# Nanobody replacements against an HTH luxR-type domain-containing protein

Target, an HTH luxR-type domain-containing protein: MIFVLKKIRYTEFKINEVMQDVVLSQDVLSVDSYEEIISLARDNSSEFLFRFKEYYPSFIDKLLEIEPKLKTSELTFCAYLKLNFSTKDIATYTFVTPKAVQNRKNRIRKKLSIDSNIDIYVWFNNIK

Starting nanobody, numbered sequentially: EVQLVESGGGLVQAGGSLRLSCVASGISDSIDAMAWYRQPPGNERDWVATIYSRKRYYADSVKGRFTVSRDNAKNTLYLQMNSLEPEDTATYYCWDILRDIWGQGTLVTVSS

A model of the two together, with the target as the first chain:
């Protein structure tokens, strides 16, 4: 109980800091929206991308602009990276090994032409 | 529950035109990111066009001849195919990208 309340308060503080910057940029994400997206991802829900797109509408559009042939599974994987899911988390959610996740990261880099010198999470965080 | 049904295929002479439709049913929201693929006889499915928001993307082989569009009020995706060539002969499939749902396909045959 105490950990949940402390986490909620910390998350609200962090979102308020981001809200000032995001109001100048575009995308807005509430605490409740973030929790919903995380829950759908953990459940490997078929609704995940549809809900993710409602909260991050520019993200999927920009990926399809780079590569219009991206598969649903590839868009889902990119969304996990946008949400800063670790290799371990992704392996758990998708029922594969961490090695398989690293191989997917390498394939996504090639498909999106992400320079090998750029941190893949930094690259996805910079998509506006 | 969610289903995509393509229609509008048929036999057409080279140089002719066809308009394909893909009606989405069982959707509580509207269609969004959608694509057309085609499978020529004896070949793999090839990408034709993608539409997301107001942006449209086309394979090089169909640019200038095909136009993808949608009517969100009817949950319907369209493919207008002009200046058809025998190489356009294929089964055409619509695809809901975010839901990963495919239609059953509609056959287009272009005779020379």
């Amino acid at each position: 109980m105490i950990f949940v309340l402390k986490k909620i308060r910390y998350t609200e503080f962090k979102i308020n800091e981001v809200m000032q910057d995001v109001v100048l940029s575009q995308d807005v994400l509430s605490v409740d929206s973030y929790e919903e997206i995380i829950s759908l991802a953990r459940d490997n829900s078929s609704e995940f991308l549809f809900r993710f797109k409602e909260y991050y509408p520019s993200f999927i559009d920009k990926l399809l602009e780079i590569e219009p042939k991206l598969k649903t599974s590839e868009l889902t994987f990119c969304a996990y990276l946008k949400l800063n899911f670790s290799t371990k988390d992704i392996a758990t959610y998708t029922f594969v090994t961490p090695k398989a996740v690293q191989n997917r990261k390498n394939r996504i880099r090639k498909k999106l032409s992400i320079d090998s010198n750029i941190d893949i999470y930094v690259w996805f965080n910079n998509i506006k | 529950e969610v289903q995509l049904v393509e229609s509008g295929g048929g036999l057409v002479q080279a140089g002719g035109s066809l308009r394909l439709s893909c009606v989405a049913s069982g959707i509580s929201d509207s269609i969004d990111a959608m694509a057309w693929y085609r499978q020529p006889p004896g070949n793999e499915r090839d990408w034709v066009a993608t539409i997301y928001s107001r942006k449209r993307y086309y394979a090089d082989s169909v640019k200038g001849r095909f136009t993808v569009s949608r009517d969100n009020a009817k949950n319907t995706l369209y493919l207008q195919m002009n200046s058809l060539e025998p190489e356009d002969t294929a089964t055409y499939y619509c695809w809901d990208i975010l839901r990963d749902i495919w239609g059953q396909g509609t056959l287009v045959t272009v005779s020379s």

All structures and binding outcomes here were computed, not measured.

## Tyrosine 57 to tryptophan

Per the model, binding moved upward after tyrosine 57 to tryptophan in the binder's CDR2. Both rings lay against target Leu64, Glu65 and Pro68, so the larger one perhaps covered that patch better. This became the working design.

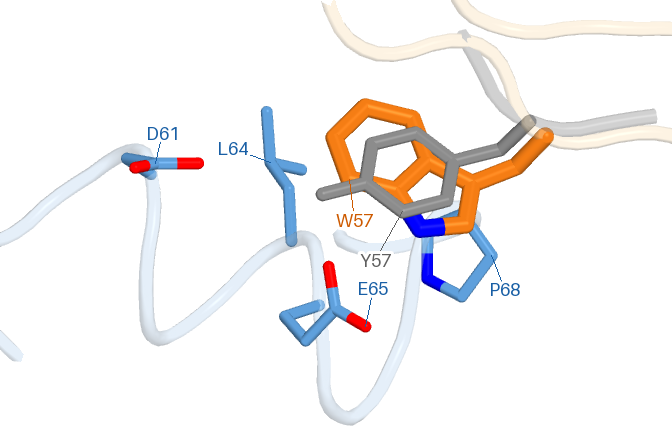
Tyrosine 57 (gray) to tryptophan (orange), with target Asp61, Leu64, Glu65 and Pro68 (blue). Only one of the repeated predictions is pictured each time, with dashes for its possible hydrogen bonds; the text goes by what most predictions agree on, which may be fewer bonds.

## Aspartate 32 to glutamate, lysine 55 to histidine, tryptophan 95 to leucine

These replacements underperformed the working design in predicted binding. Glu32 in CDR1 kept the salt bridge to target Lys53, but His55 in CDR2 lost those to target Asp61 and Glu65. Leu95 in CDR3 left target Lys71, which binder Tyr37 picked up. Either loss could have mattered.

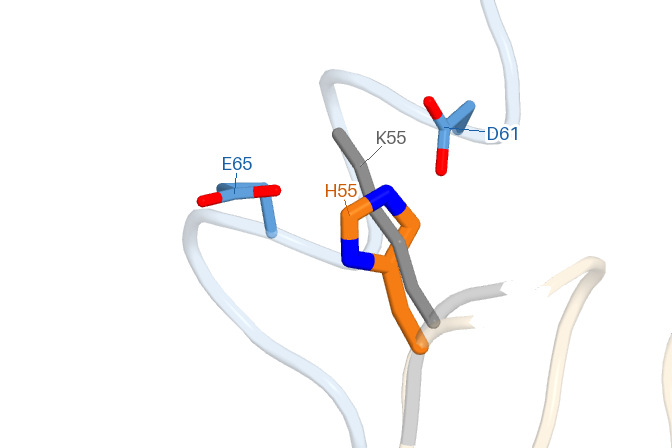
Lysine 55 to histidine, with target Asp61 and Glu65.

## Aspartate 32 to glutamate, tyrosine 52 to arginine, leucine 98 to valine

According to the prediction, this trio made the binder far worse at holding the target, leaving no reliable placement. Tyr52 in CDR2 had covered target Lys53, Ile60, Asp61 and Leu64, while Leu98 in CDR3 had met target Leu49, Lys53 and Ile60. No single replacement could be blamed.

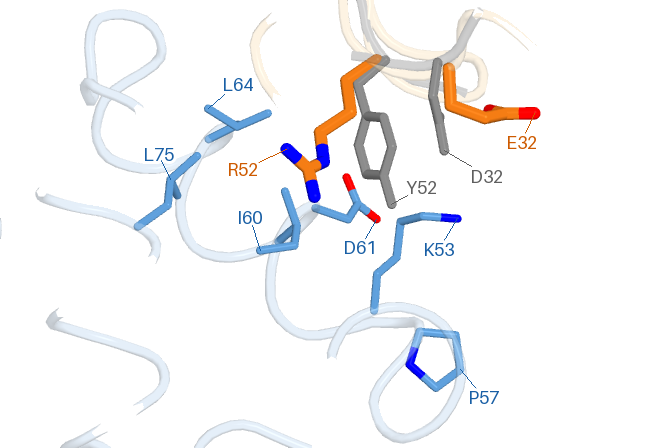
Tyrosine 52 to arginine and aspartate 32 to glutamate, overlaid on the earlier pose near target Lys53, Ile60, Asp61 and Leu64.

## Tyrosine 52 to glutamine

Tyrosine 52 to glutamine sent predicted binding far down. Glutamine hydrogen-bonded to target Asp61 but gave up target Lys53 and Ile60, and binder Lys55 lost its Asp61 salt bridge. A polar bond apparently could not replace the ring's broad surface.

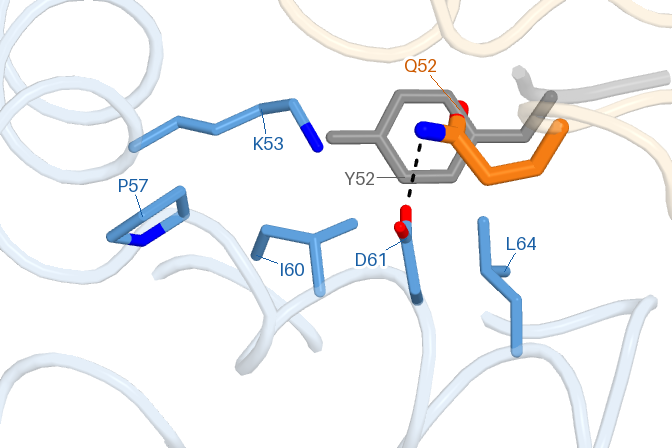
Tyrosine 52 to glutamine, with target Lys53, Ile60, Asp61 and Leu64.

## Lysine 55 to tyrosine

Given lysine 55 to tyrosine, the model expected greatly diminished binding and could not place the binder with confidence. Lysine had paired with target Asp61 and Glu65, suggesting that this acidic stretch of helix favored a positive partner.

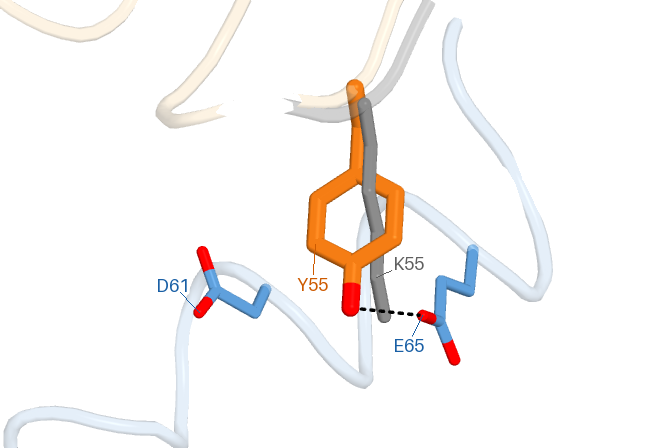
Lysine 55 to tyrosine, with target Asp61 and Glu65.

## Alanine 33 to serine

With alanine 33 to serine in CDR1, binding was predicted to persist about unchanged. Serine grazed target Lys53, where alanine had made no lasting contact. Binder Leu98 gained target Phe50, while binder Asp32 stopped resting against Lys53. The variant was set aside.

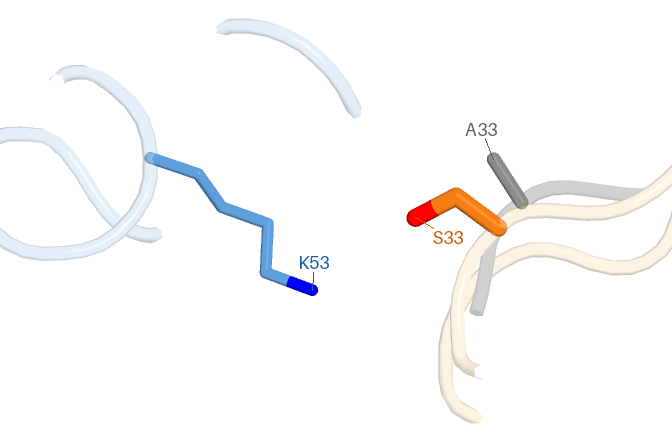
Alanine 33 to serine, with target Lys53.

## Isoleucine 31 to leucine, alanine 33 to serine, arginine 56 to isoleucine

Modelled binding rose after these replacements, and all three entered the working design. None of these CDR1 and CDR2 positions touched the target consistently, before or after. The shifts elsewhere matched those from Ser33 alone, so the contacts did not explain the gain.

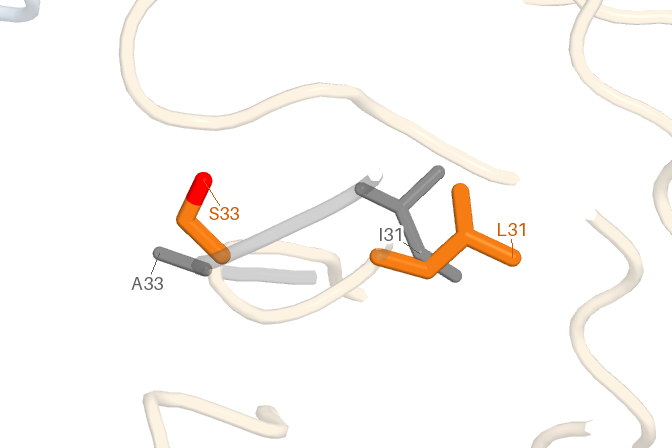
Alanine 33 to serine and isoleucine 31 to leucine, with no target residue close enough to draw.

## Aspartate 29 to glutamine, aspartate 32 to glutamate, tyrosine 52 to tryptophan

This set fell short of the working design in computed binding. In CDR1, Gln29 lost target Phe50 and Glu32 made no lasting contact. Trp52 kept tyrosine's partners and added a hydrogen bond to target Asp61, but binder Lys55 lost its hold on that residue, possibly through crowding.

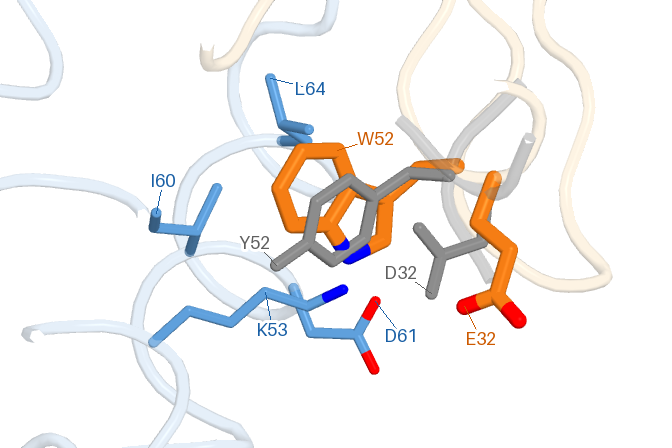
Tyrosine 52 to tryptophan and aspartate 32 to glutamate, with target Lys53, Ile60, Asp61 and Leu64.

## Tryptophan 57 to lysine

According to the prediction, tryptophan 57 to lysine made the binder better at holding the target, and it was carried forward. Lysine gave up target Leu64 but still lay along Glu65 and Pro68, adding a salt bridge to Glu65 and a hydrogen bond to its backbone. A long chain ending in a positive charge probably suited this spot better than bulk alone.

Nearby, binder Tyr52 left target Ile60 and hydrogen-bonded to Glu65, and binder Ser33 bonded to target Lys53. Target Asp61 lost binder Lys55 and sat near the like charge of binder Asp32.

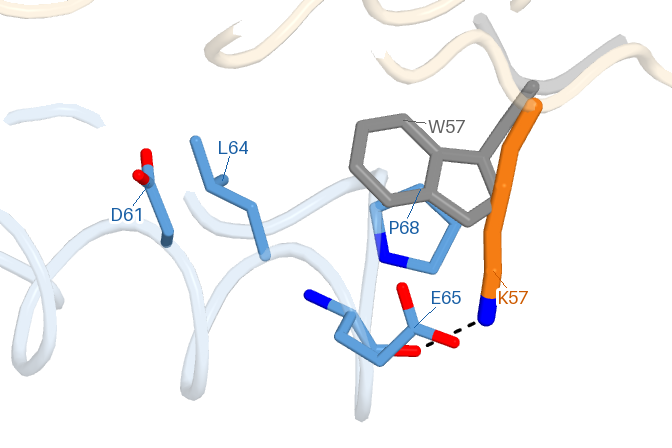
Tryptophan 57 to lysine, with target Asp61, Leu64, Glu65 and Pro68.

## Tyrosine 52 to phenylalanine

Tyrosine 52 to phenylalanine left predicted binding roughly flat. The ring still covered target Asp61, Leu64 and Glu65, losing its Glu65 hydrogen bond while binder Ser53 gained one to Asp61. The hydroxyl seemed dispensable, though tyrosine stayed.

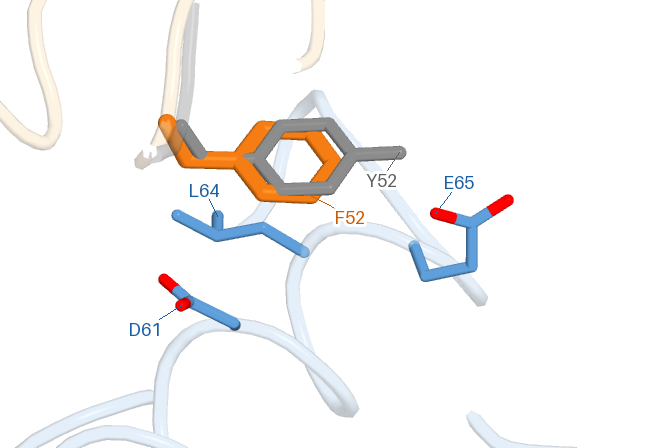
Tyrosine 52 to phenylalanine, with target Asp61, Leu64 and Glu65.

## Aspartate 29 to asparagine

Given aspartate 29 to asparagine, the model expected essentially unaltered binding. The replacement removed a negative charge near target Glu54 but formed no stable contact, and was not kept.

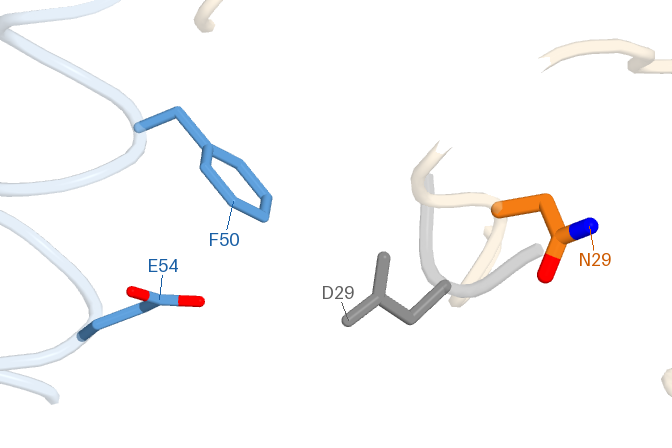
Aspartate 29 to asparagine, with target Phe50 and Glu54.

## Tyrosine 52 to valine

With tyrosine 52 to valine, binding was predicted to weaken. Valine reached target Asp61 and Leu64 but not Glu65, which also lost its salt bridge to binder Lys57. Binder Ser53 gained a bond to Asp61, but valine was probably too small to stand in for a ring.

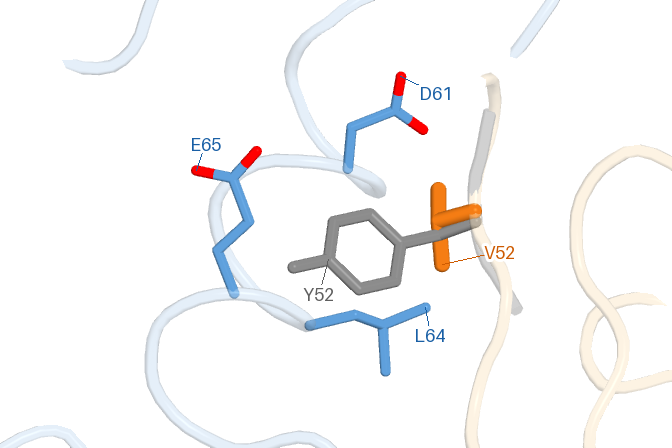
Tyrosine 52 to valine, with target Asp61, Leu64 and Glu65.

## Threonine 50 to isoleucine

Per the model, binding moved downward after threonine 50 to isoleucine in CDR2. Isoleucine still met target Leu64 and Pro68 but lacked a hydroxyl to bond with Pro68's backbone. Binder Ser33 lost its hydrogen bond and binder Lys57 its salt bridge. New links from binder Asp46 and Ser53 to target Lys69 and Asp61, respectively, apparently did not compensate.

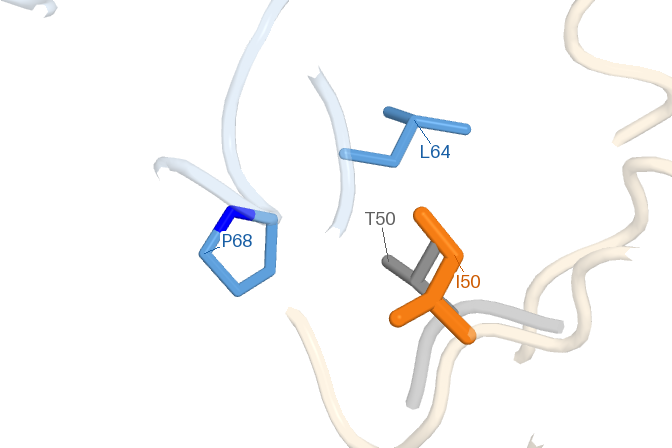
Threonine 50 to isoleucine, with target Leu64 and Pro68.

## Tyrosine 52 to arginine, isoleucine 97 to asparagine, arginine 99 to leucine

This combination greatly underperformed the working design in predicted binding, with no dependable pose. It removed the binder's Tyr52 ring and altered CDR3, where Ile97's backbone had bonded to target Thr72 and Arg99 had met target Glu47 and Phe50. The effects could not be separated here.

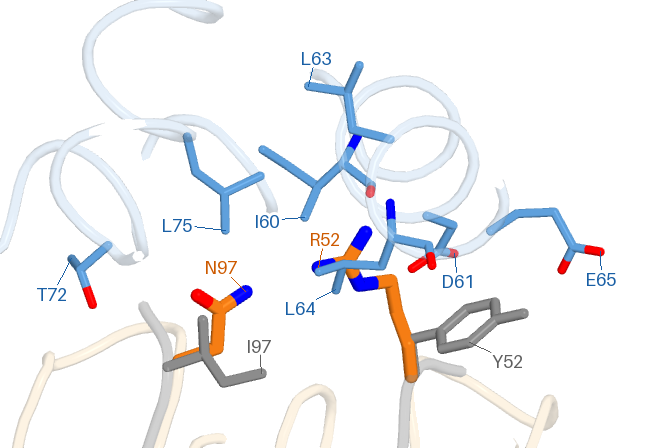
Tyrosine 52 to arginine and isoleucine 97 to asparagine, overlaid on the earlier pose near target Asp61, Leu64, Glu65 and Thr72.

## Arginine 99 to leucine

According to the prediction, arginine 99 to leucine alone made the binder no better or worse at holding the target. Leucine stayed against target Phe50, so the lost salt bridge to target Glu47 probably contributed little. Arginine was retained.

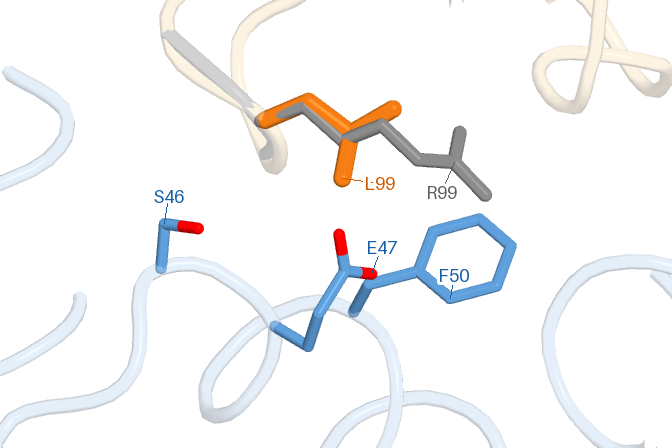
Arginine 99 to leucine, with the old binder overlaid on the new pose near target Ser46, Glu47 and Phe50.

## Leucine 98 to aspartate

Leucine 98 to aspartate drove computed binding sharply down and left the pose uncertain. Leucine had nestled against target Leu49, Phe50 and Lys53. Burying a carboxylate on that largely greasy surface was probably costly.

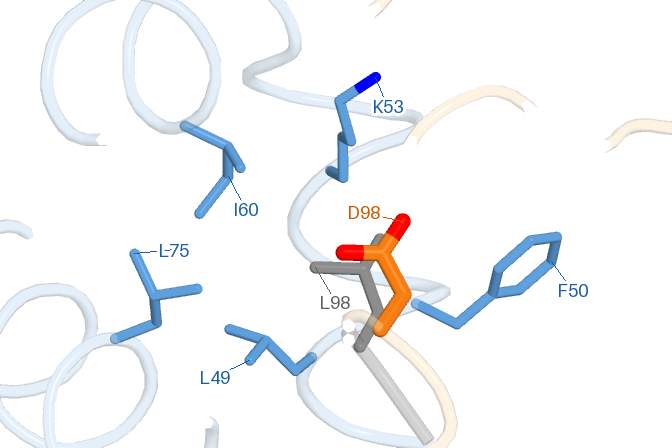
Leucine 98 to aspartate, overlaid on the earlier pose near target Leu49, Phe50 and Lys53.

## Serine 33 to arginine, threonine 50 to methionine, tyrosine 52 to glutamate

Given these replacements, the model expected severely diminished binding and found no convincing placement. The three original residues had hydrogen-bonded to target Lys53, Pro68 and Glu65, respectively. Arg33 and Glu52 may each have faced a like charge, but neither was isolated here.

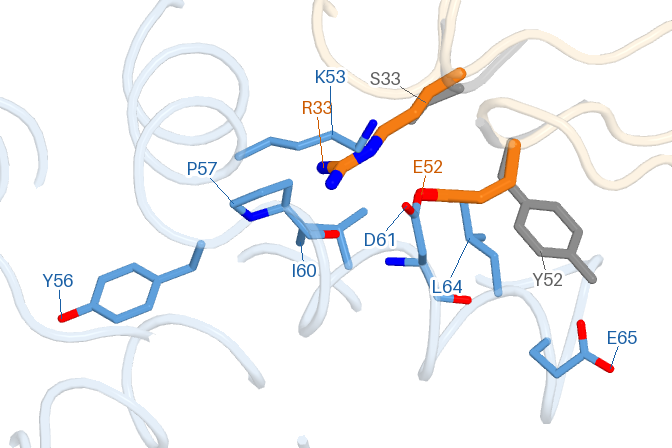
Tyrosine 52 to glutamate and serine 33 to arginine, overlaid on the earlier pose near target Lys53, Asp61, Leu64 and Glu65.

## Aspartate 29 to leucine

With aspartate 29 to leucine, binding was expected to stay about the same. Like asparagine, leucine found no lasting partner and was not kept, suggesting that repulsion from target Glu54 mattered little.

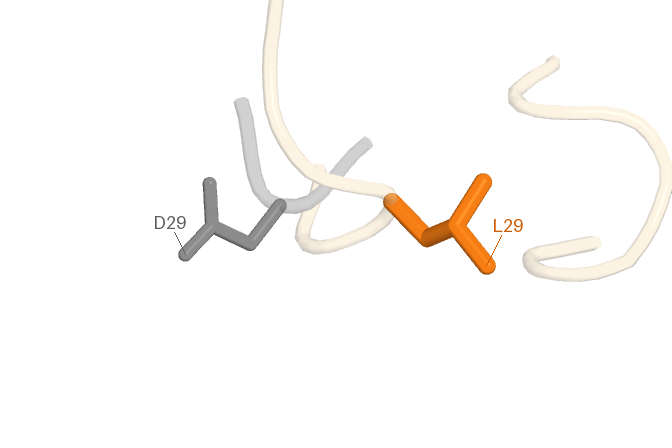
Aspartate 29 to leucine, with the old binder overlaid on the new pose and no target residue close enough to draw.

## Tyrosine 52 to glutamate

Modelled binding fell steeply after tyrosine 52 to glutamate alone. The binder took a different pose, with Glu52 against target Val96 and hydrogen-bonded to target Thr97. Losing the ring and placing an acid beside target Asp61 and Glu65 probably disfavored the original site.

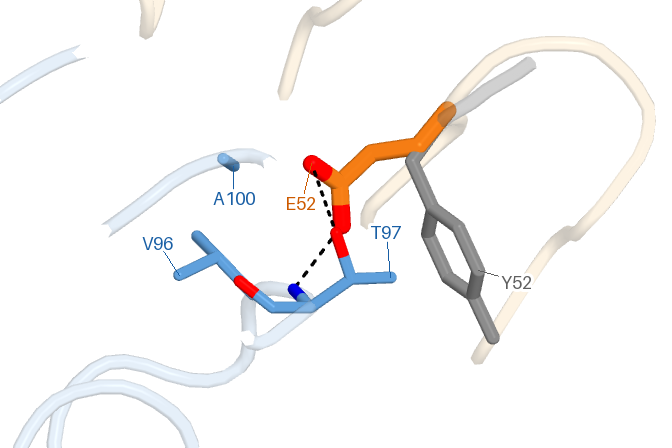
Tyrosine 52 to glutamate, with the old binder overlaid on the new pose near target Val96, Thr97 and Ala100.

## The resulting design and the target's preferences

The best design carried isoleucine 31 to leucine, alanine 33 to serine, arginine 56 to isoleucine and tyrosine 57 to lysine, by way of tryptophan. Its predicted binding was far better than the start's, and its interface was modelled with confidence.

Final sequence: EVQLVESGGGLVQAGGSLRLSCVASGISDSLDSMAWYRQPPGNERDWVATIYSRKIKYADSVKGRFTVSRDNAKNTLYLQMNSLEPEDTATYYCWDILRDIWGQGTLVTVSS

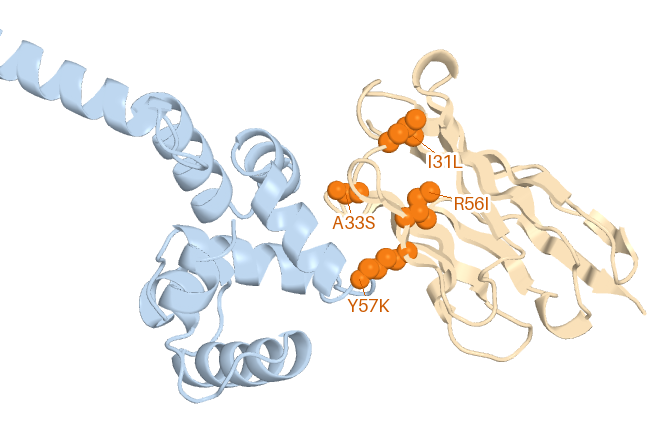
The final complex, with the target pale blue, the binder pale orange and the changed side chains as orange spheres.

The predictions favored a CDR2 matched to the target helix bearing Asp61, Leu64 and Glu65. On the binder, that meant tyrosine or phenylalanine at 52, lysines at 55 and 57, and threonine at 50 to bond with the backbone of target Pro68. In CDR3, they favored hydrophobic Leu98 against target Leu49 and Phe50. Binder Trp47, Trp95, Ile97 and Asp100 lined the target from Pro68 to Thr72, though none was replaced alone.

Binder positions 29 and 99 tolerated the single replacements tried. The predictions argued against acids at binder positions 52 and 98, a small or flexible polar side chain in place of the ring at 52, and removing the charge at 55 or the hydroxyl at 50.